# Designing a minibinder against a copper-binding protein

The target was a copper-binding protein from Pseudomonadota, or possibly one domain of it.

Target sequence: MTLPTINGEVKKIDESAGKMTIKHDAITNLDMGAMTMVFKANDPAMLKEVKPGDKIKFSADKVKGQITVMMV

Starting binder: GFEIEIEPEDDDEDSPKAKREFKKNVKDLKKMLKKAGYTDYLVKRPDKNTVKFYLPNASNALIRGIGYAFRDKVTMQEMSDEAMEEYRENN

Predicted starting complex, target first:
């Protein structure tokens, strides 16, 4: 159950909604290909640590049916 | 279900090139959905620079194909409960 580390580029931050948009490589644990997707942030503090244009390494999983960034 | 959002590229949204690419991306997505045989979608235009496609029943394979073909030309998001309900009201 180890979540893979995924490379991505932050495209947009929406602190009021608790979400971030990432252009990411394939996410195998979610059966997702490379795309640009809106994610919920599991910890809202993550949204203050990144900005549009940042290249990040992150993990993601579903939390209560929502695609969520778990760690950045 | 998935929502796919298309906007003009970056801050140059009023340029003829940006408007042309925006319209092309919208047309290309409609063409891809037609070729895939997927007709159960709704298109909305919340403002002059945004087109949203709602695909309540799209397969994971279709979503992967759209992501690959369009990369950062579109932004994908899981449909909300409100969006799913609105889709049913229009069908």
């Amino acid at each position: 159950m180890t979540l893979p580390t995924i490379n991505g580029e932050v495209k947009k931050i929406d602190e009021s909604a608790g979400k971030m948009t990432i252009k990411h490589d394939a996410i195998t644990n979610l059966d997702m290909g490379a795309m640009t997707m809106v994610f919920k942030a599991n910890d809202p503090a993550m949204l203050k640590e990144v900005k549009p244009g940042d290249k990040i390494k992150f993990s993601a999983d579903k939390v209560k049916g929502q695609i969520t960034v778990m760690m950045v | 279900g998935f929502e796919i959002e298309i906007e003009p590229e970056d801050d140059d949204e009023d340029s003829p090139k940006a408007k042309r690419e925006f319209k092309k991306n919208v047309k290309d997505l409609k063409k891809m959905l037609k070729k895939a045989g997927y007709t159960d979608y709704l298109v909305k235009r919340p403002d002059k620079n945004t087109v949203k496609f709602y695909l309540p029943n799209a397969s994971n394979a279709l979503i992967r194909g759209i992501g690959y073909a369009f990369r950062d030309k579109v932004t994908m998001q899981e449909m909300s409960d409100e969006a799913m309900e609105e889709y049913r009201e229009n069908n």

All structures and binding outcomes here were predicted by computer, and none was measured.

## The binder's fourth strand and the loop before it

The first step changed binder valine 74 to threonine and threonine 75 to valine: probably a better binder, by prediction. Loop position 74 only grazed target Thr36, before and after. On the strand, Thr75 had lain loosely beside target Thr21, Thr36 and Val38, whereas the similarly sized but nonpolar Val75 settled against Thr21. Elsewhere, binder Tyr68 gained a backbone hydrogen bond with target Ala34, while binder Ile63 and Asp72 lost some packing. Neither substitution could be credited alone, and both were kept in the parent, the best design so far and the basis for the next step.

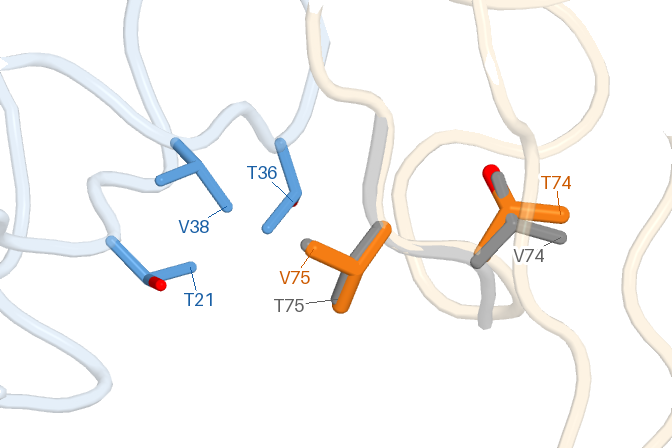
Valine 74 to threonine and threonine 75 to valine, with old side chains in gray, new ones in orange, and target Thr21, Thr36 and Val38 in blue. Throughout, dashed lines are the polar contacts of just the one model drawn; the text follows the consensus of the predictions, so the two can differ.

On the next prediction, methionine 76 to tyrosine would make binding much weaker. Binder Met76 rested against target Met35 and formed backbone hydrogen bonds with target Thr36 and Val38, pairing strand with strand. Tyrosine kept all this and also reached target Met37, but binder Arg64 lost its packing against target Gly33, and the Tyr68 backbone bond disappeared. The rigid ring may have displaced the binder's neighboring helix.

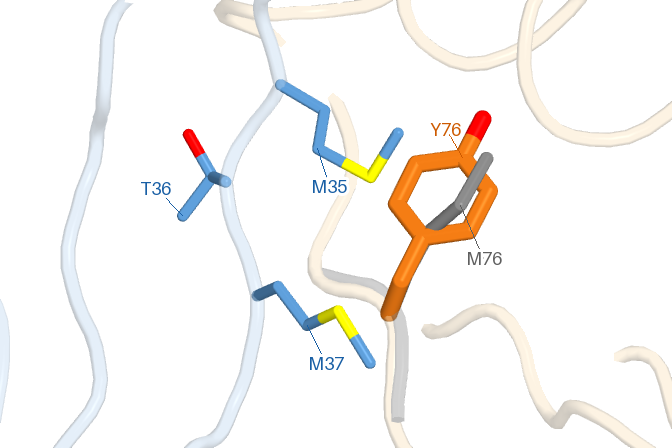
Methionine 76 to tyrosine, beside target Met35, Thr36 and Met37.

In this binder, arginine 71 to lysine reduced predicted binding. The parent's Arg71, in the loop, lay against target Lys23, Ala34 and Met35, formed a salt bridge with Asp25, and hydrogen-bonded to the His24 backbone and, through its own backbone, to Thr36. Lysine merely brushed Thr36. Positive charge alone was apparently no replacement for arginine's reach and its broad, hydrogen-bonding guanidinium group.

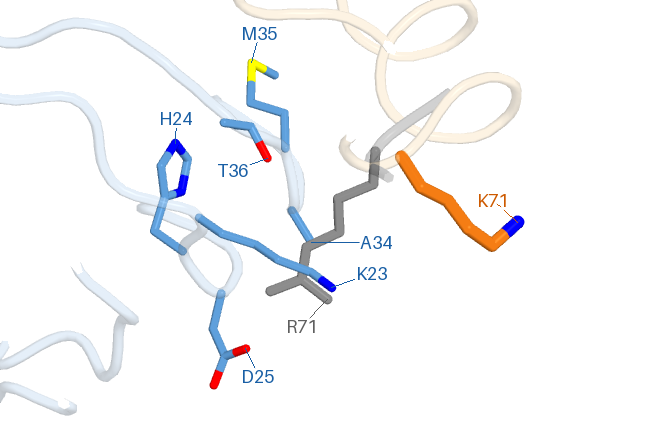
Arginine 71 to lysine, with target Lys23 to Asp25 and Ala34 to Thr36.

Valine 75 to leucine came with glutamine 77 to tyrosine: probably a far worse binder, as modelled. Leucine extended the strand's packing from target Thr21 to Thr36 and Val38, and tyrosine lay against Val38 as glutamine had. Binder Tyr68 lost its backbone bond to target Ala34, but the contacts did not clearly explain so large a decline.

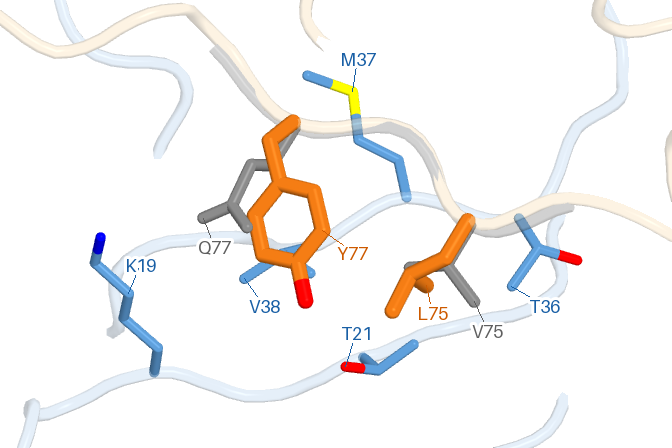
Valine 75 to leucine and glutamine 77 to tyrosine, near target Lys19, Thr21, Thr36 and Val38.

According to the prediction, aspartate 72 to histidine with methionine 76 to phenylalanine would make binding weaker. In the binder's loop, histidine replaced a salt bridge to target Lys23 with a hydrogen bond and packing. Phenylalanine kept the strand pairing and added contact with target Met37, as tyrosine had. Either the lost charge pair or the ring could have been responsible.

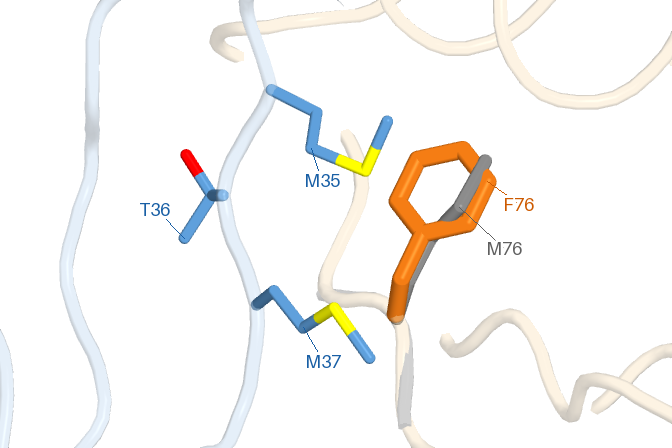
Methionine 76 to phenylalanine, beside target Met35, Thr36 and Met37.

Changing phenylalanine 2 to methionine and arginine 71 to alanine lowered this binder's computed affinity. Position 2, on the binder's first strand, still leaned on target Met37. Alanine, however, gave up the arginine's network around target His24 and Asp25 and scarcely reached Thr36. Given the lysine result, position 71 was the likelier cause.

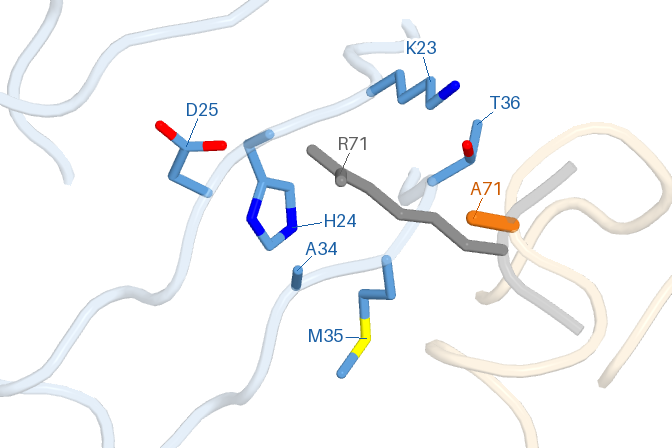
Arginine 71 to alanine, with target Lys23 to Asp25 and Ala34 to Thr36.

## The second helix and the first strand

Next came phenylalanine 2 to isoleucine with glycine 67 to glutamine: a far worse binder, in the prediction. In the parent, Phe2 touched target Met37, and helix residue Gly67 lay just within reach of target Ala34 and Met35. The variant could not be placed reliably on the target, so its contacts were unknown. Glycine's lack of a side chain may have let the helix approach closely, although the substitution at position 2 could also have mattered.

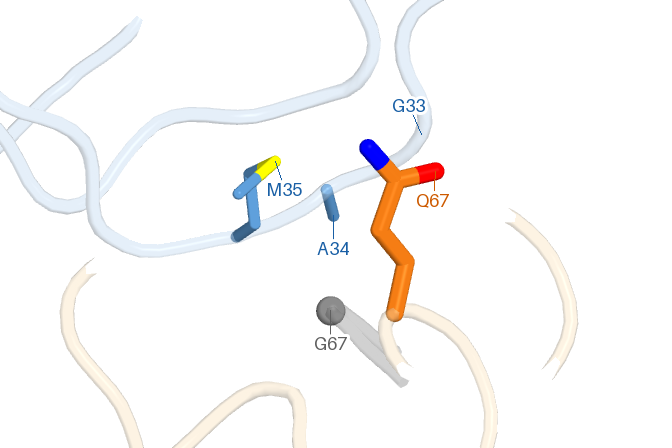
Glycine 67 to glutamine, near target Gly33, Ala34 and Met35.

## Side chains along the fourth strand

As computed, glutamine 77 to glutamate would leave binding about the same. Both side chains rested on target Val38, and glutamate added a salt bridge to target Lys19. A charge pair can gain little when both partners must give up favorable interactions with water, which may have happened here. The parent kept Gln77.

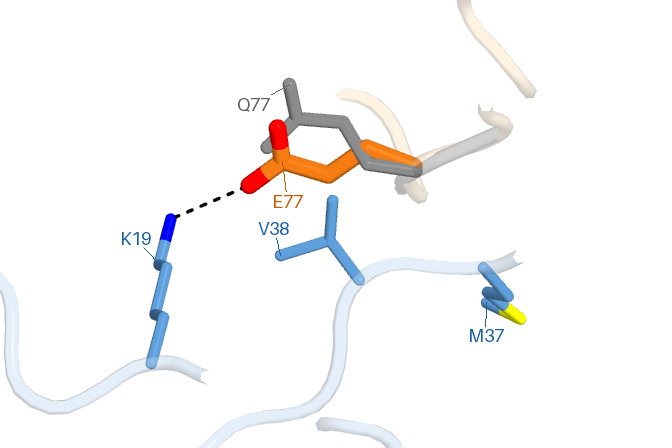
Glutamine 77 to glutamate, with target Lys19, Met37 and Val38.

In the same parent, valine 75 to glutamine reduced expected binding. Glutamine still lay against target Thr21, and a salt bridge appeared between binder Glu7 and target Lys12, so the contacts offered no clear cause. Taken with the leucine variant, this suggested that the site suited a compact, beta-branched residue, a shape that also favors strands.

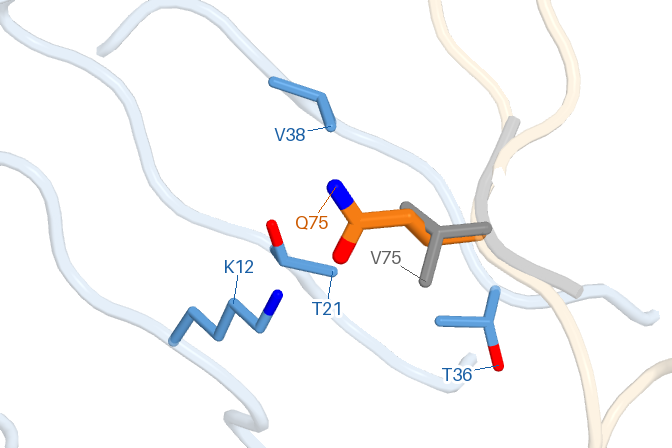
Valine 75 to glutamine, with target Lys12, Thr21, Thr36 and Val38.

Glutamate 78 to proline followed: probably a better binder, by prediction. Glutamate had contacted target Gln66 and Ile67 and hydrogen-bonded to the Ile67 backbone. Proline instead sat against target Met37, which binder Phe2 no longer packed against. Its nonpolar ring plausibly suited the methionine and may also have stiffened this part of the strand. The Pro78 design became the parent.

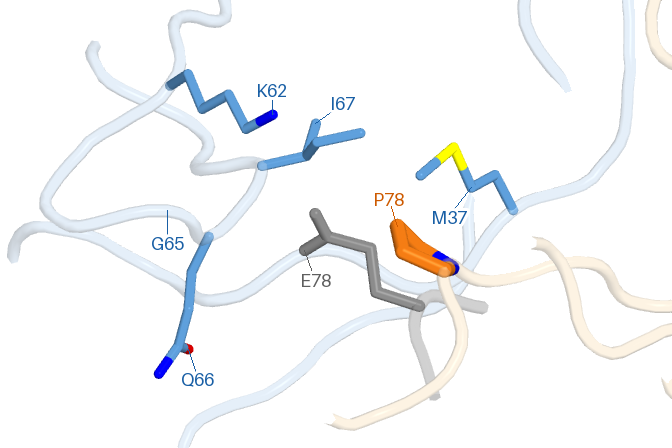
Glutamate 78 to proline, with target Met37, Lys62, Gly65, Gln66 and Ile67.

## The helix and strand on either side of the loop

On this prediction, tyrosine 68 to isoleucine with arginine 71 to serine would make binding much weaker. Isoleucine lost the binder helix's backbone bond to target Ala34, and serine retained only the backbone bond to target Thr36. Binder Met76 also came away from target Met35. Helix, loop and strand thus all lost contacts, which could account for the size of the decline.

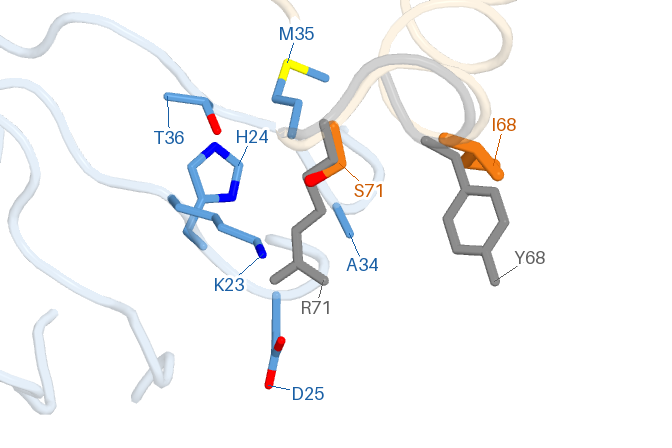
Tyrosine 68 to isoleucine and arginine 71 to serine, with target Lys23 to Asp25 and Ala34 to Thr36.

In this binder, tyrosine 68 to phenylalanine with proline 78 to histidine reduced modelled binding. Phenylalanine preserved the backbone bond to target Ala34, but histidine lay against target Ile67 instead of Met37. Binder Arg71 also lost its polar links to target His24 and Asp25, showing that a residue could be disturbed without itself being substituted.

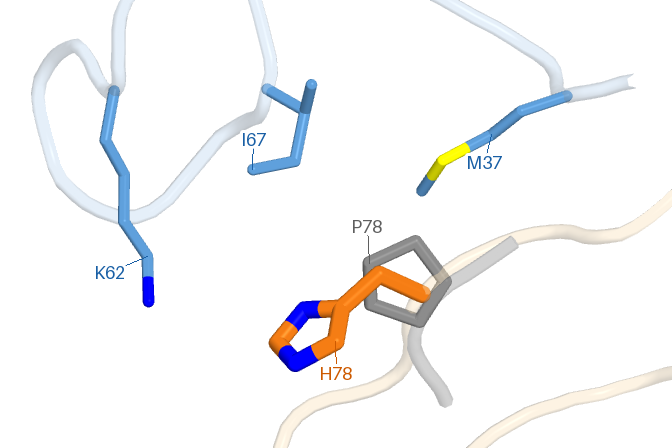
Proline 78 to histidine, with target Met37, Lys62 and Ile67.

Isoleucine 63 to alanine was paired with arginine 64 to glutamine: probably a worse binder, as computed. On the helix, alanine lost isoleucine's faint contact with target Met35. Where arginine had rested on target Gly33, glutamine hydrogen-bonded to that residue's backbone and touched target Met32. These gains were perhaps outweighed elsewhere, since binder Tyr68 lost its backbone bond and binder Met76 its packing against target Met35.

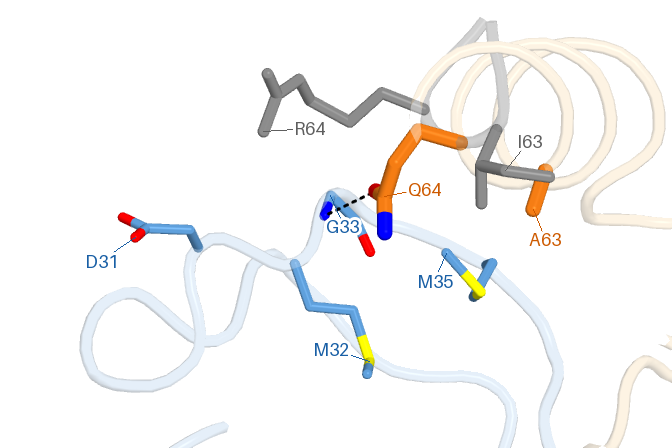
Isoleucine 63 to alanine and arginine 64 to glutamine, near target Asp31, Met32, Gly33 and Met35.

The prediction for isoleucine 63 to leucine with proline 78 to arginine was that binding would weaken. Leucine only skimmed target Met35, as isoleucine had. Arginine left target Met37 for Gly65, hydrogen-bonding to its backbone. Binder Phe2 returned to target Met37 and binder Gln77 bonded to target Lys19, but these gains apparently did not offset losing the proline and the Tyr68 backbone bond.

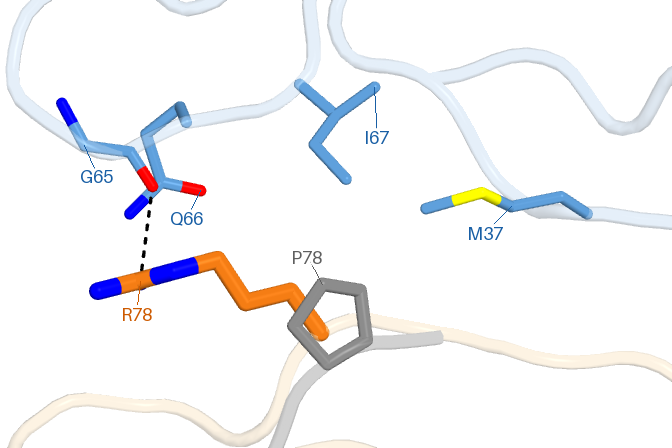
Proline 78 to arginine, with target Met37, Gly65, Gln66 and Ile67.

Made alone, proline 78 to asparagine reduced predicted binding. Like histidine, asparagine lay against target Ile67 instead of Met37, and binder Arg71 lost its hold on target His24 and Asp25, this time also on Ala34. Binder Phe2 regained target Met37 without making up the difference. This isolated the value of proline, which may have helped set the position of the whole strand and loop.

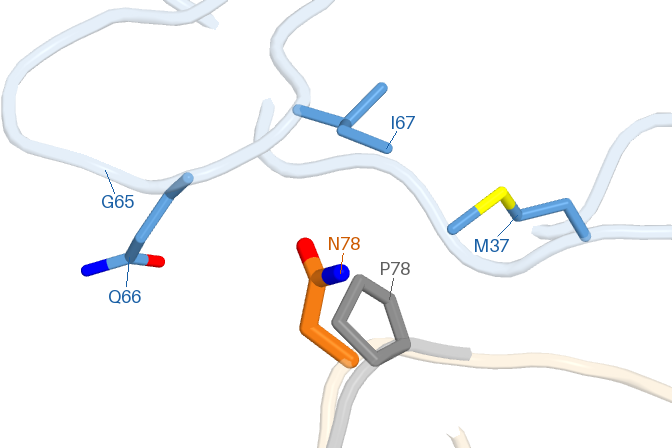
Proline 78 to asparagine, with target Met37, Gly65, Gln66 and Ile67.

Arginine 64 to aspartate was paired with tyrosine 68 to leucine: probably a better binder, as modelled. Aspartate replaced packing against target Gly33 with a hydrogen bond to its backbone. Leucine, which favors helices, kept the backbone bond to target Ala34, so that bond did not require an aromatic side chain. Glutamine at binder position 64 had also bonded to Gly33, but here no contacts were lost elsewhere. Both substitutions were kept, their separate contributions unknown.

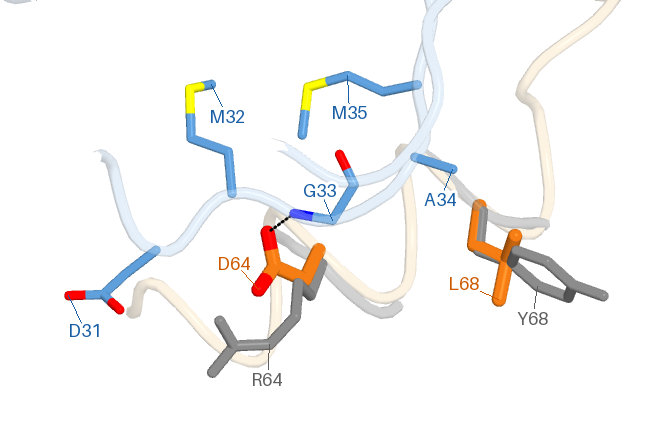
Arginine 64 to aspartate and tyrosine 68 to leucine, beside target Asp31 to Met35.

## The whole interface

That step produced the best design overall, predicted to bind far better than the starting one, with a confidently modelled interface. It differed from the start in carrying Asp64, Leu68, Thr74, Val75 and Pro78.

Final binder: GFEIEIEPEDDDEDSPKAKREFKKNVKDLKKMLKKAGYTDYLVKRPDKNTVKFYLPNASNALIDGIGLAFRDKTVMQPMSDEAMEEYRENN

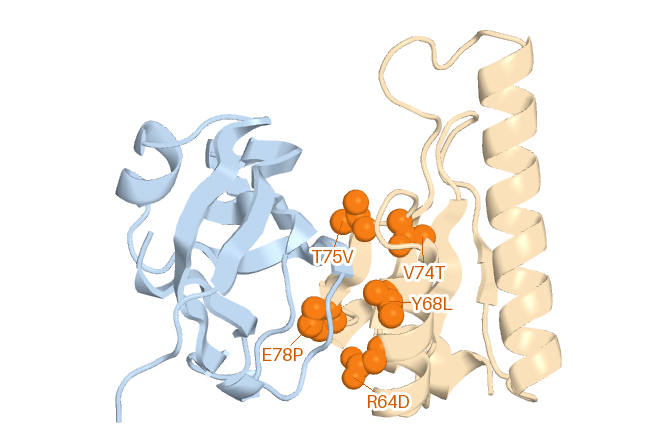
The final complex, with the target in pale blue, the binder in pale orange, and side chains that differ from the start as orange spheres.

The predictions favored a binder that paired a strand with the target backbone at Thr36 and Val38 and lined it with modest, mostly nonpolar side chains. Binder position 75 did best with compact valine against target Thr21, position 76 with flexible methionine against Met35, and position 78 with proline against Met37. Position 77 accepted glutamine or glutamate over target Val38.

In the binder's loop, they favored arginine at 71, reaching target His24 and Asp25, and aspartate at 72, facing target Lys23. On the helix, they favored hydrogen bonds to the backbone of target Gly33 and Ala34, made in the best design by Asp64 and Leu68, with glycine retained at 67.

The clearest things to avoid were replacing binder Arg71, even with lysine, giving up Pro78, putting an aromatic ring at 76 and lengthening the side chain at 75. Enlarging Gly67 or removing the charge at 72 also looked unfavorable, though each was tested only alongside another substitution. An added local contact often failed to improve predicted binding, especially when the helix or loop lost its hold in exchange.